# Minibinder mutations against a ribosomal protein eL8/eL30/eS12/Gadd45 domain

The target is a ribosomal protein eL8/eL30/eS12/Gadd45 domain-containing protein from Bacillota.

Target sequence: MKSVLNLLGITRKAGKLTLGFTATSLAIKKGRILIVVMTKDSSPNTTEKIERLCKKYQVDIYYLFNQIELGRALGKSNLTVVGVASKEMASTIKKQILSARME

Starting binder sequence: MYLSEDQRDLVNSIILLLDTFEENGFSGEAIAEAVRAVYLEIAEVLKNYPPDPGAYGEFKSRYEEIVGKNKDDPLEALREFKAYLKSIL

Predicted complex (target, then binder):
């Protein structure tokens, strides 16, 4: 799972990562998001809101990390949700998530 | 260059990304963007947590040389940069 955090950092450097609930929600509604990564310790209210958007706009959602881990990897104190706005980066990140789960 | 365990994990993750971009026939523009993003991520880590005093400067110089030589060939820039990354593991 460290490799997934590293890929998210690279996605941010490419300018293809949304950080946090508001930016990610807006980008989902605009059709810019290919996948969402949400922390396992997000509140039920935040989780329900993101899940509803992802279902409506057919965006895959992955539950990984906690708020501190995700925030630290991306230069924030904490962070609950990010969106990936690149088909290329999303493909790579999905592949790495599946590979790490098989280990 | 003597990378920390976390820095080595970052470089290994990046090699996987570069392999994926090389294998999937993405556009030259997407490849160039990926190489630049990879450079920026590693450079930030080396600037903030240098394994030795010259690590950031050497890394930056090598990157600039590779992309400068391959301005019209993003795939070759990717291949050379990947080879360099493997050499510093």
């Amino acid at each position: 799972m460290k490799s997934v955090l590293n890929l998210l950092g690279i996605t941010r450097k490419a300018g293809k990562l949304t950080l946090g609930f508001t930016a990610t929600s807006l980008a989902i509604k605009k059709g810019r998001i290919l996948i969402v990564v949400m922390t396992k310790d997000s509140s039920p209210n935040t989780t329900e809101k993101i899940e509803r958007l992802c279902k409506k706009y057919q965006v895959d959602i992955y539950y990984l990390f906690n708020q501190i881990e995700l925030g630290r990897a991306l230069g924030k104190s904490n962070l609950t949700v990010v969106g990936v706005a690149s088909k290329e980066m999303a493909s790579t990140i999905k592949k790495q998530i599946l590979s790490a789960r098989m280990e | 260059m003597y990378l920390s365990e976390d820095q080595r994990d970052l470089v290994n993750s990046i090699i996987l990304l570069l392999d994926t971009f090389e294998e999937n026939g993405f556009s030259g523009e997407a490849i160039a963007e990926a190489v630049r993003a990879v450079y920026l991520e590693i450079a930030e880590v080396l600037k903030n947590y240098p394994p030795d005093p010259g690590a950031y400067g050497e890394f930056k110089s090598r990157y600039e040389e590779i992309v400068g030589k391959n301005k019209d060939d993003p795939l070759e820039a990717l291949r050379e940069f990947k080879a360099y990354l493997k050499s510093i593991l």

All structures and binding outcomes here are computed predictions, with no measurements behind them.

## Helix 1 and the loop that follows it

Design 1 makes the mutation N24M in the starting binder, the first baseline. Binder Asn24, on helix 1, has no lasting contact with the target. The binder bearing N24M is predicted to stick far worse than the baseline. It cannot be placed reliably on the target, so no contacts explain the loss. The baseline is unchanged.

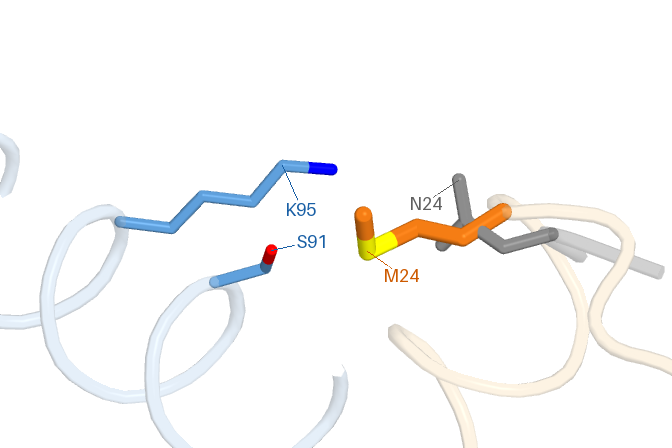
N24M near target Ser91 and Lys95, with the old side chain in gray, the new one in orange and target residues in blue. Dashes in these pictures mark polar contacts in a single prediction; the description keeps to bonds found in a majority of the models.

Design 2 carries F26S in the binder's loop, where Phe26 rests against target Glu88. Set against the baseline, this variant is predicted to bind better. Ser26 hydrogen-bonds to Glu88, and a hydroxyl plausibly suits that carboxylate better than an aromatic ring does.

Other contacts shift and may contribute. Binder Thr20 now meets Glu88 and hydrogen-bonds to target Thr92, while binder Ala30 leaves Glu88. Binder Ser13 gains target Leu7 but gives up its packing and hydrogen bond with target Asn6. F26S is carried forward.

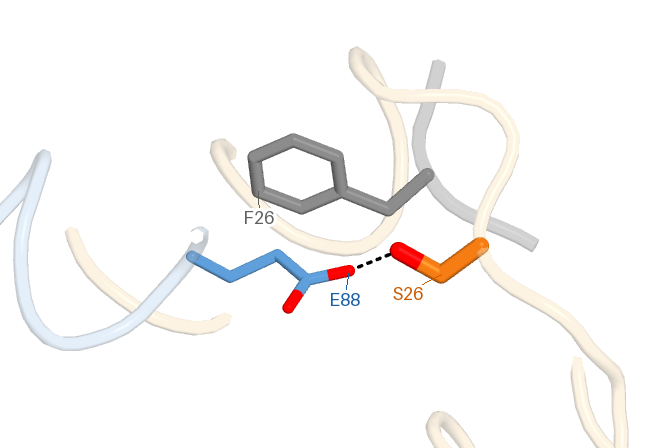
F26S beside target Glu88.

Design 3 introduces L17F on helix 1, where binder Leu17 nestles among target Leu7, Ile10, Met89 and Thr92. Were the binder to take on L17F, the expected result would be a large loss of binding. No dependable bound arrangement emerges. A rigid ring probably fits this mostly nonpolar patch less well than leucine's smaller, branched side chain. Leu17 stays.

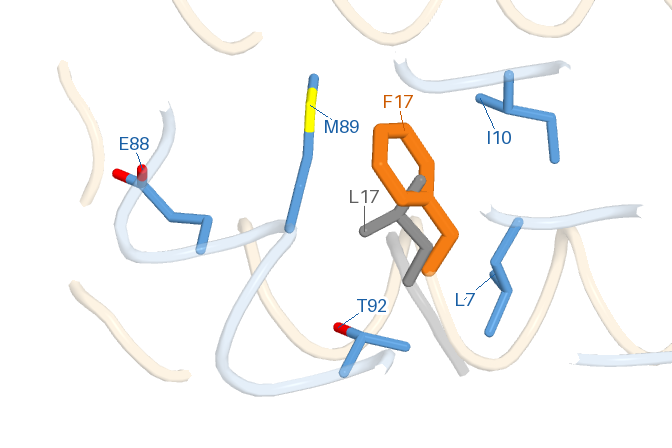
L17F among target Leu7, Ile10, Glu88, Met89 and Thr92.

Design 4 combines D9N/V45N. Binder Asp9, on helix 1, only grazes target Asn6, and binder Val45, on helix 2, makes no consistent target contact. Carrying both mutations, the design is predicted to be a stronger binder than the baseline. Asn9 still just brushes Asn6, and Asn45 stays out of contact, so the contacts do not explain the gain. Neither mutation can be credited alone, and both enter the baseline.

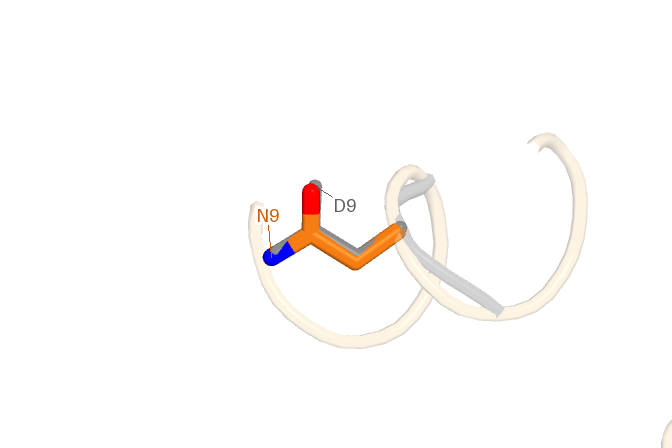
D9N, with no target residue close enough to be drawn.

Design 5 applies N24M to the present baseline, in which binder Asn24 lies against target Glu88. The binder bearing N24M is modelled as sticking better than the baseline. Met24 lies along both Lys87 and Glu88 of the target, where its flexible chain may cover their nonpolar stems.

The same mutation fares far worse in design 1, so its value depends on the rest of the binder. One possibility is that the contact shifts accompanying F26S put position 24 within useful reach, though D9N/V45N is also present now. N24M is kept.

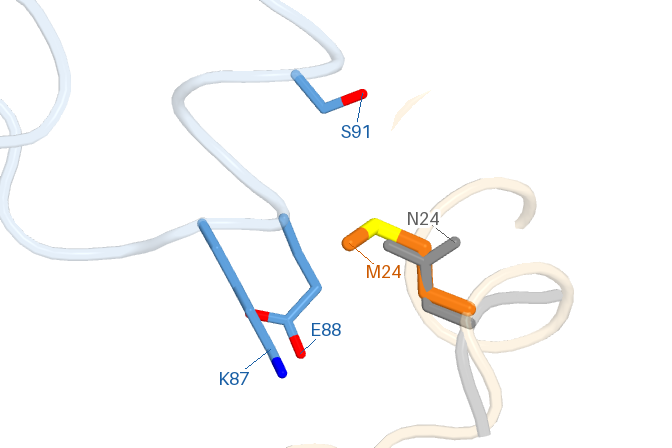
N24M alongside target Lys87, Glu88 and Ser91.

## The central patch and its surroundings

Design 6 makes P50S in a binder loop, where Pro50 has no persistent partner on the target. Compared with the baseline, the variant's predicted binding is about equivalent. Ser50 finds no partner either, which likely accounts for the indifference. The baseline retains Pro50.

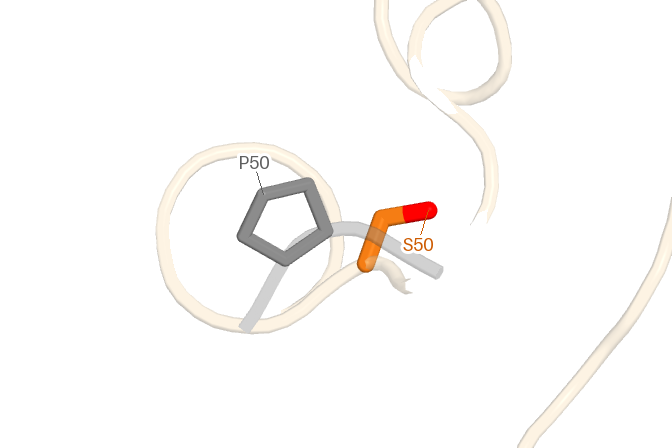
P50S, with no target residue near enough to show.

Design 7 carries L17Y, replacing the binder leucine that contacts target Leu7, Ile10, Met89 and Thr92. Were the binder to adopt it, the computed result would be a loss of binding. Tyr17 keeps Ile10, Met89 and Thr92 and reaches target Glu88, but loses Leu7.

Elsewhere, binder Phe21, Ala37 and Val38 part from target Met89, Lys13 and Ile10, respectively. Together with L17F, this suggests that an aromatic ring here is too bulky to let both helices seat closely. Leu17 remains.

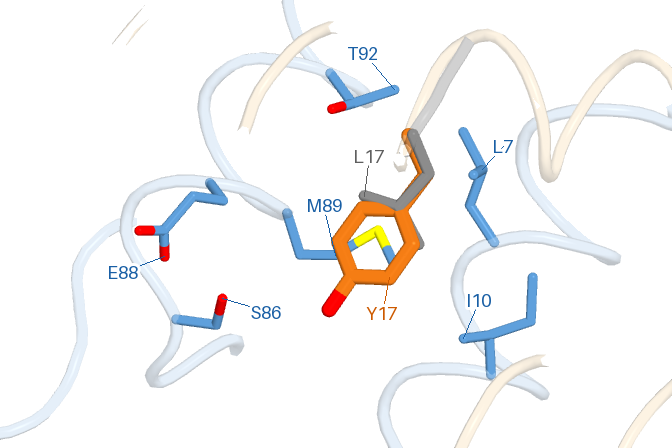
L17Y among target Leu7, Ile10, Ser86, Glu88, Met89 and Thr92.

Design 8 introduces L40E on helix 2, where binder Leu40 leans on target Lys13. Carrying L40E, the design is expected to bind much like the baseline. Glu40 also leans on Lys13 but forms no salt bridge, so the added charge appears to offer little. The mutation is not retained.

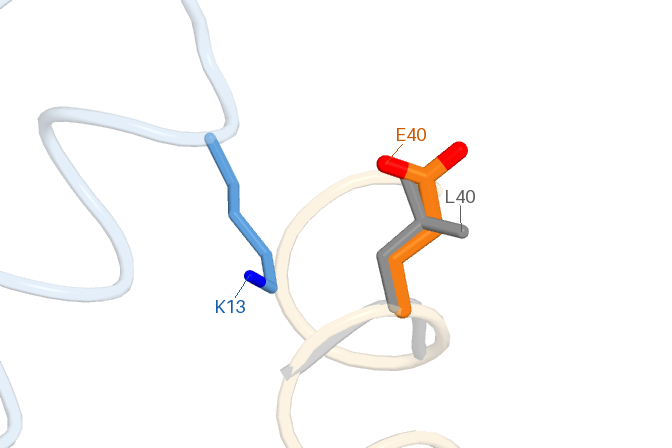
L40E next to target Lys13.

Design 9 makes L16H on helix 1, where binder Leu16 only skims target Thr92 and Gln96. The binder bearing L16H is predicted to hold the target far less well than the baseline. Its placement becomes uncertain, and such faint original contacts do not explain so large a drop. Leucine favors helices more than histidine does and may support the binder's own structure. Leu16 stays.

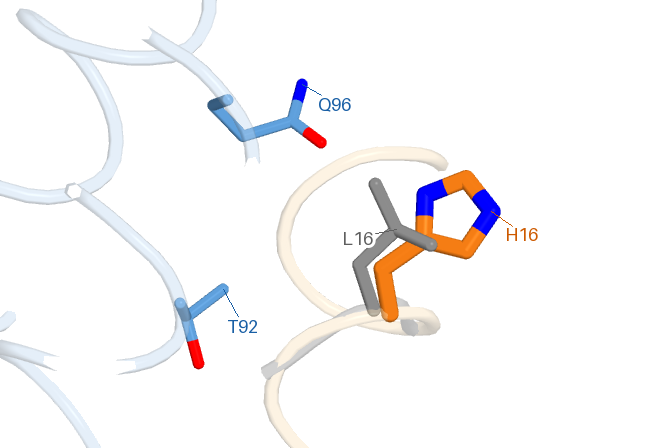
L16H overlaid on the baseline pose, near target Thr92 and Gln96.

Design 10 carries I14E on helix 1, where binder Ile14 sits against target Ile10. Weighed against the baseline, the variant's computed binding is far worse. No trustworthy complex is obtained. The likely cost is that of taking a carboxylate out of water and placing it against a hydrocarbon side chain. The mutation is dropped.

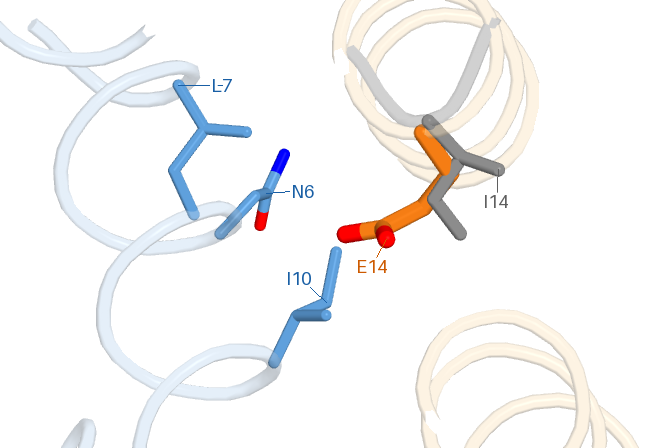
I14E overlaid on the baseline pose, with target Asn6, Leu7 and Ile10.

Design 11 introduces F21W on helix 1, where binder Phe21 contacts target Glu88 and Met89. Were the binder to take on F21W, a large loss of binding would be expected. The variant has no well-defined position on the target. Tryptophan's larger ring system may not fit the space that phenylalanine occupies. Phe21 is retained.

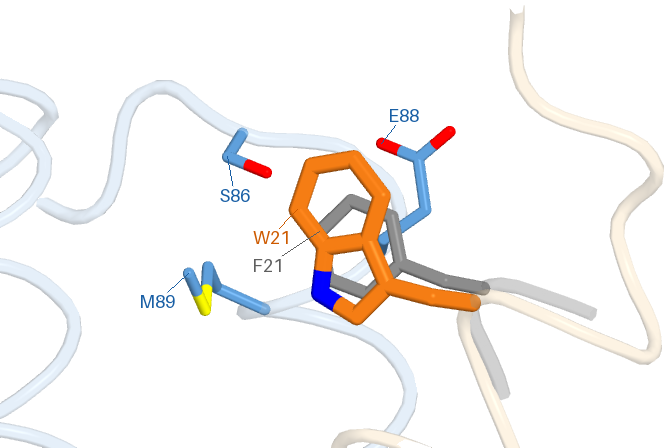
F21W near target Ser86, Glu88 and Met89.

## The loop edge and the faces of both helices

Design 12 combines M24Q/S26R. Binder Met24 lies along target Lys87 and Glu88, and binder Ser26 hydrogen-bonds to Glu88. Carrying the pair, the design is predicted to be a far weaker binder than the baseline. No credible binding mode remains to inspect. Arginine could in principle pair with Glu88 but may be too long for this spot, although this design cannot separate the two mutations. Neither is kept.

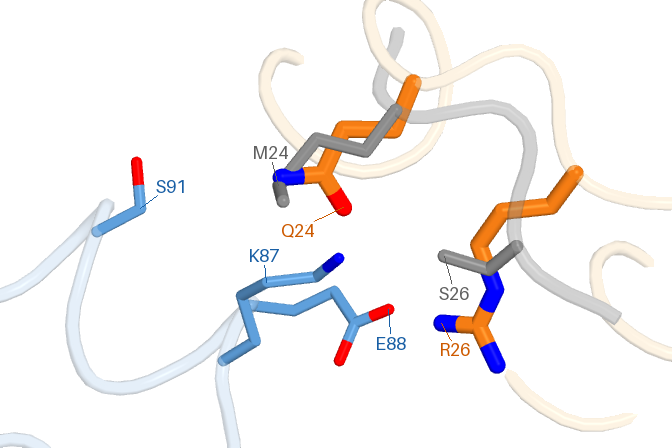
M24Q/S26R with target Lys87, Glu88 and Ser91.

Design 13 makes I14A, shortening the helix 1 side chain that contacts target Ile10. The binder bearing I14A is predicted to stick far better than the baseline. Ala14 hardly reaches Ile10, but binder Asn9 and Ser13 both gain hydrogen bonds to target Asn6.

A small, helix-favoring residue may let helix 1 settle where its polar groups can pair with the target. This also fits I14E, since glutamate relieves little of the bulk and adds a charge. I14A joins the baseline.

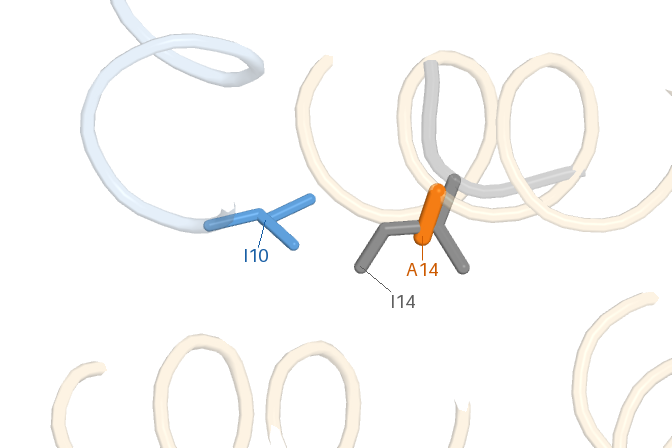
I14A opposite target Ile10.

Design 14 carries R36I on helix 2, where binder Arg36 has no regular contact with the target. Judged against the baseline, its modelled binding is about the same. Ile36 does not engage the target either, suggesting that this side chain matters little here. The baseline keeps Arg36.

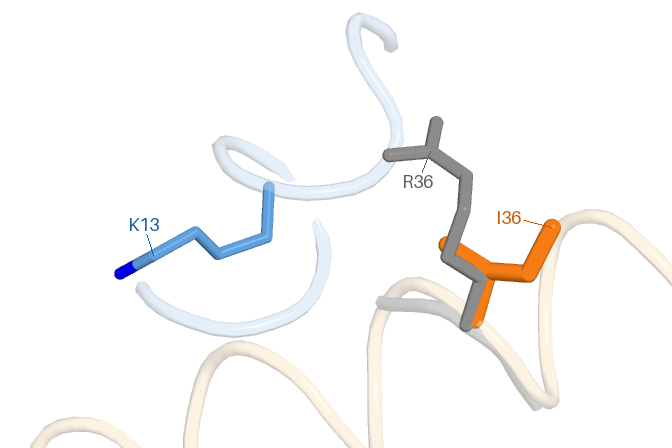
R36I with target Lys13.

Design 15 introduces M24Q alone, replacing the binder methionine that lies along target Lys87 and Glu88. Were the binder to adopt M24Q, the prediction would be essentially no change in binding. Gln24 only brushes target Glu88 and Ser91, and binder Asn9 loses its hydrogen bond to target Asn6.

That bond and the methionine's packing therefore seem dispensable in this baseline. The result points toward S26R as the trouble in design 12, though that design lacks I14A and the comparison is imperfect. Met24 stays.

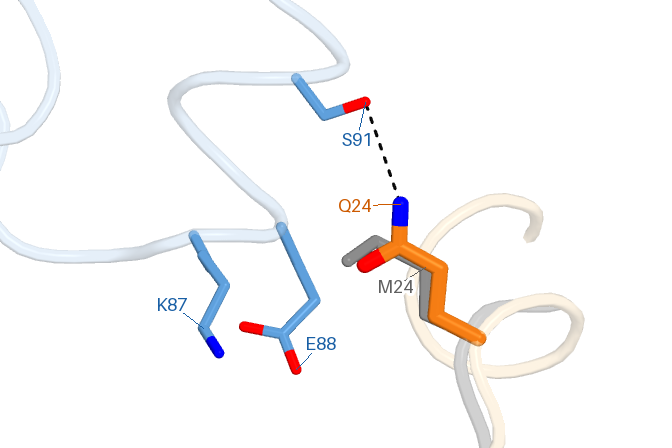
M24Q beside target Lys87, Glu88 and Ser91.

Design 16 combines L40E/E41Y on helix 2. Binder Leu40 touches target Lys13, while binder Glu41 lies over target Gly9 and Ile10 and forms a salt bridge with Lys13. Carrying both mutations, the design is expected to bind about as well as the baseline.

Glu40 keeps the Lys13 contact, Tyr41 spreads across target Asn6, Gly9, Ile10 and Lys13, and binder Arg36 gains a hydrogen bond to the Lys13 backbone. These additions may offset the lost salt bridge. The pair is not carried forward.

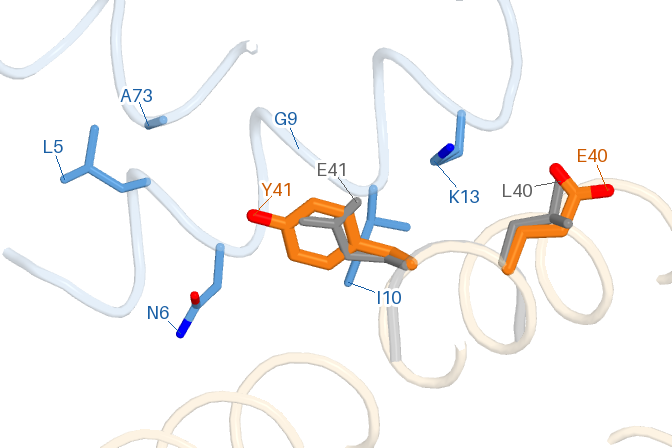
L40E/E41Y with target Leu5, Asn6, Gly9, Ile10, Lys13 and Ala73.

## The interface as a whole

The best design overall is design 13, which carries D9N/I14A/N24M/F26S/V45N. It is predicted to bind far better than the starting binder, and its interface is modelled with confidence.

Final binder sequence: MYLSEDQRNLVNSAILLLDTFEEMGSSGEAIAEAVRAVYLEIAENLKNYPPDPGAYGEFKSRYEEIVGKNKDDPLEALREFKAYLKSIL

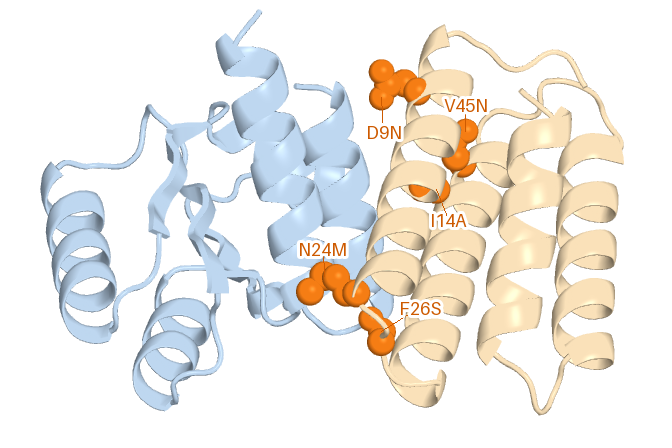
The whole final complex, with the target in pale blue, the binder in pale orange and side chains that differ from the start as orange spheres.

The predictions favor a binder with closely sized nonpolar side chains facing target Ile10, Met89 and Thr92. On helix 1, that means leucine at 17, phenylalanine at 21 and a small alanine at 14. Leucine is also preferred to histidine at 16, despite its slight contact.

Around this center, the favored design uses short polar side chains. Binder Ser13 hydrogen-bonds to target Ser3 and Asn6, binder Asn9 to Asn6, binder Thr20 to target Thr92, and binder Ser26 to target Glu88. Binder Asp6 forms a salt bridge with target Lys2.

On helix 2, binder Ala37 and Val38 cover target Ala14 and Ile10, while binder Glu41 and Glu44 pair with target Lys13. There is some latitude here, as R36I, L40E and L40E/E41Y leave predicted binding about level. Binder position 24 accepts methionine or glutamine in the final design, but depends on its context.

The predictions argue against aromatic rings at binder position 17, tryptophan at 21, a negative charge at 14, histidine at 16 and, less certainly, arginine at 26.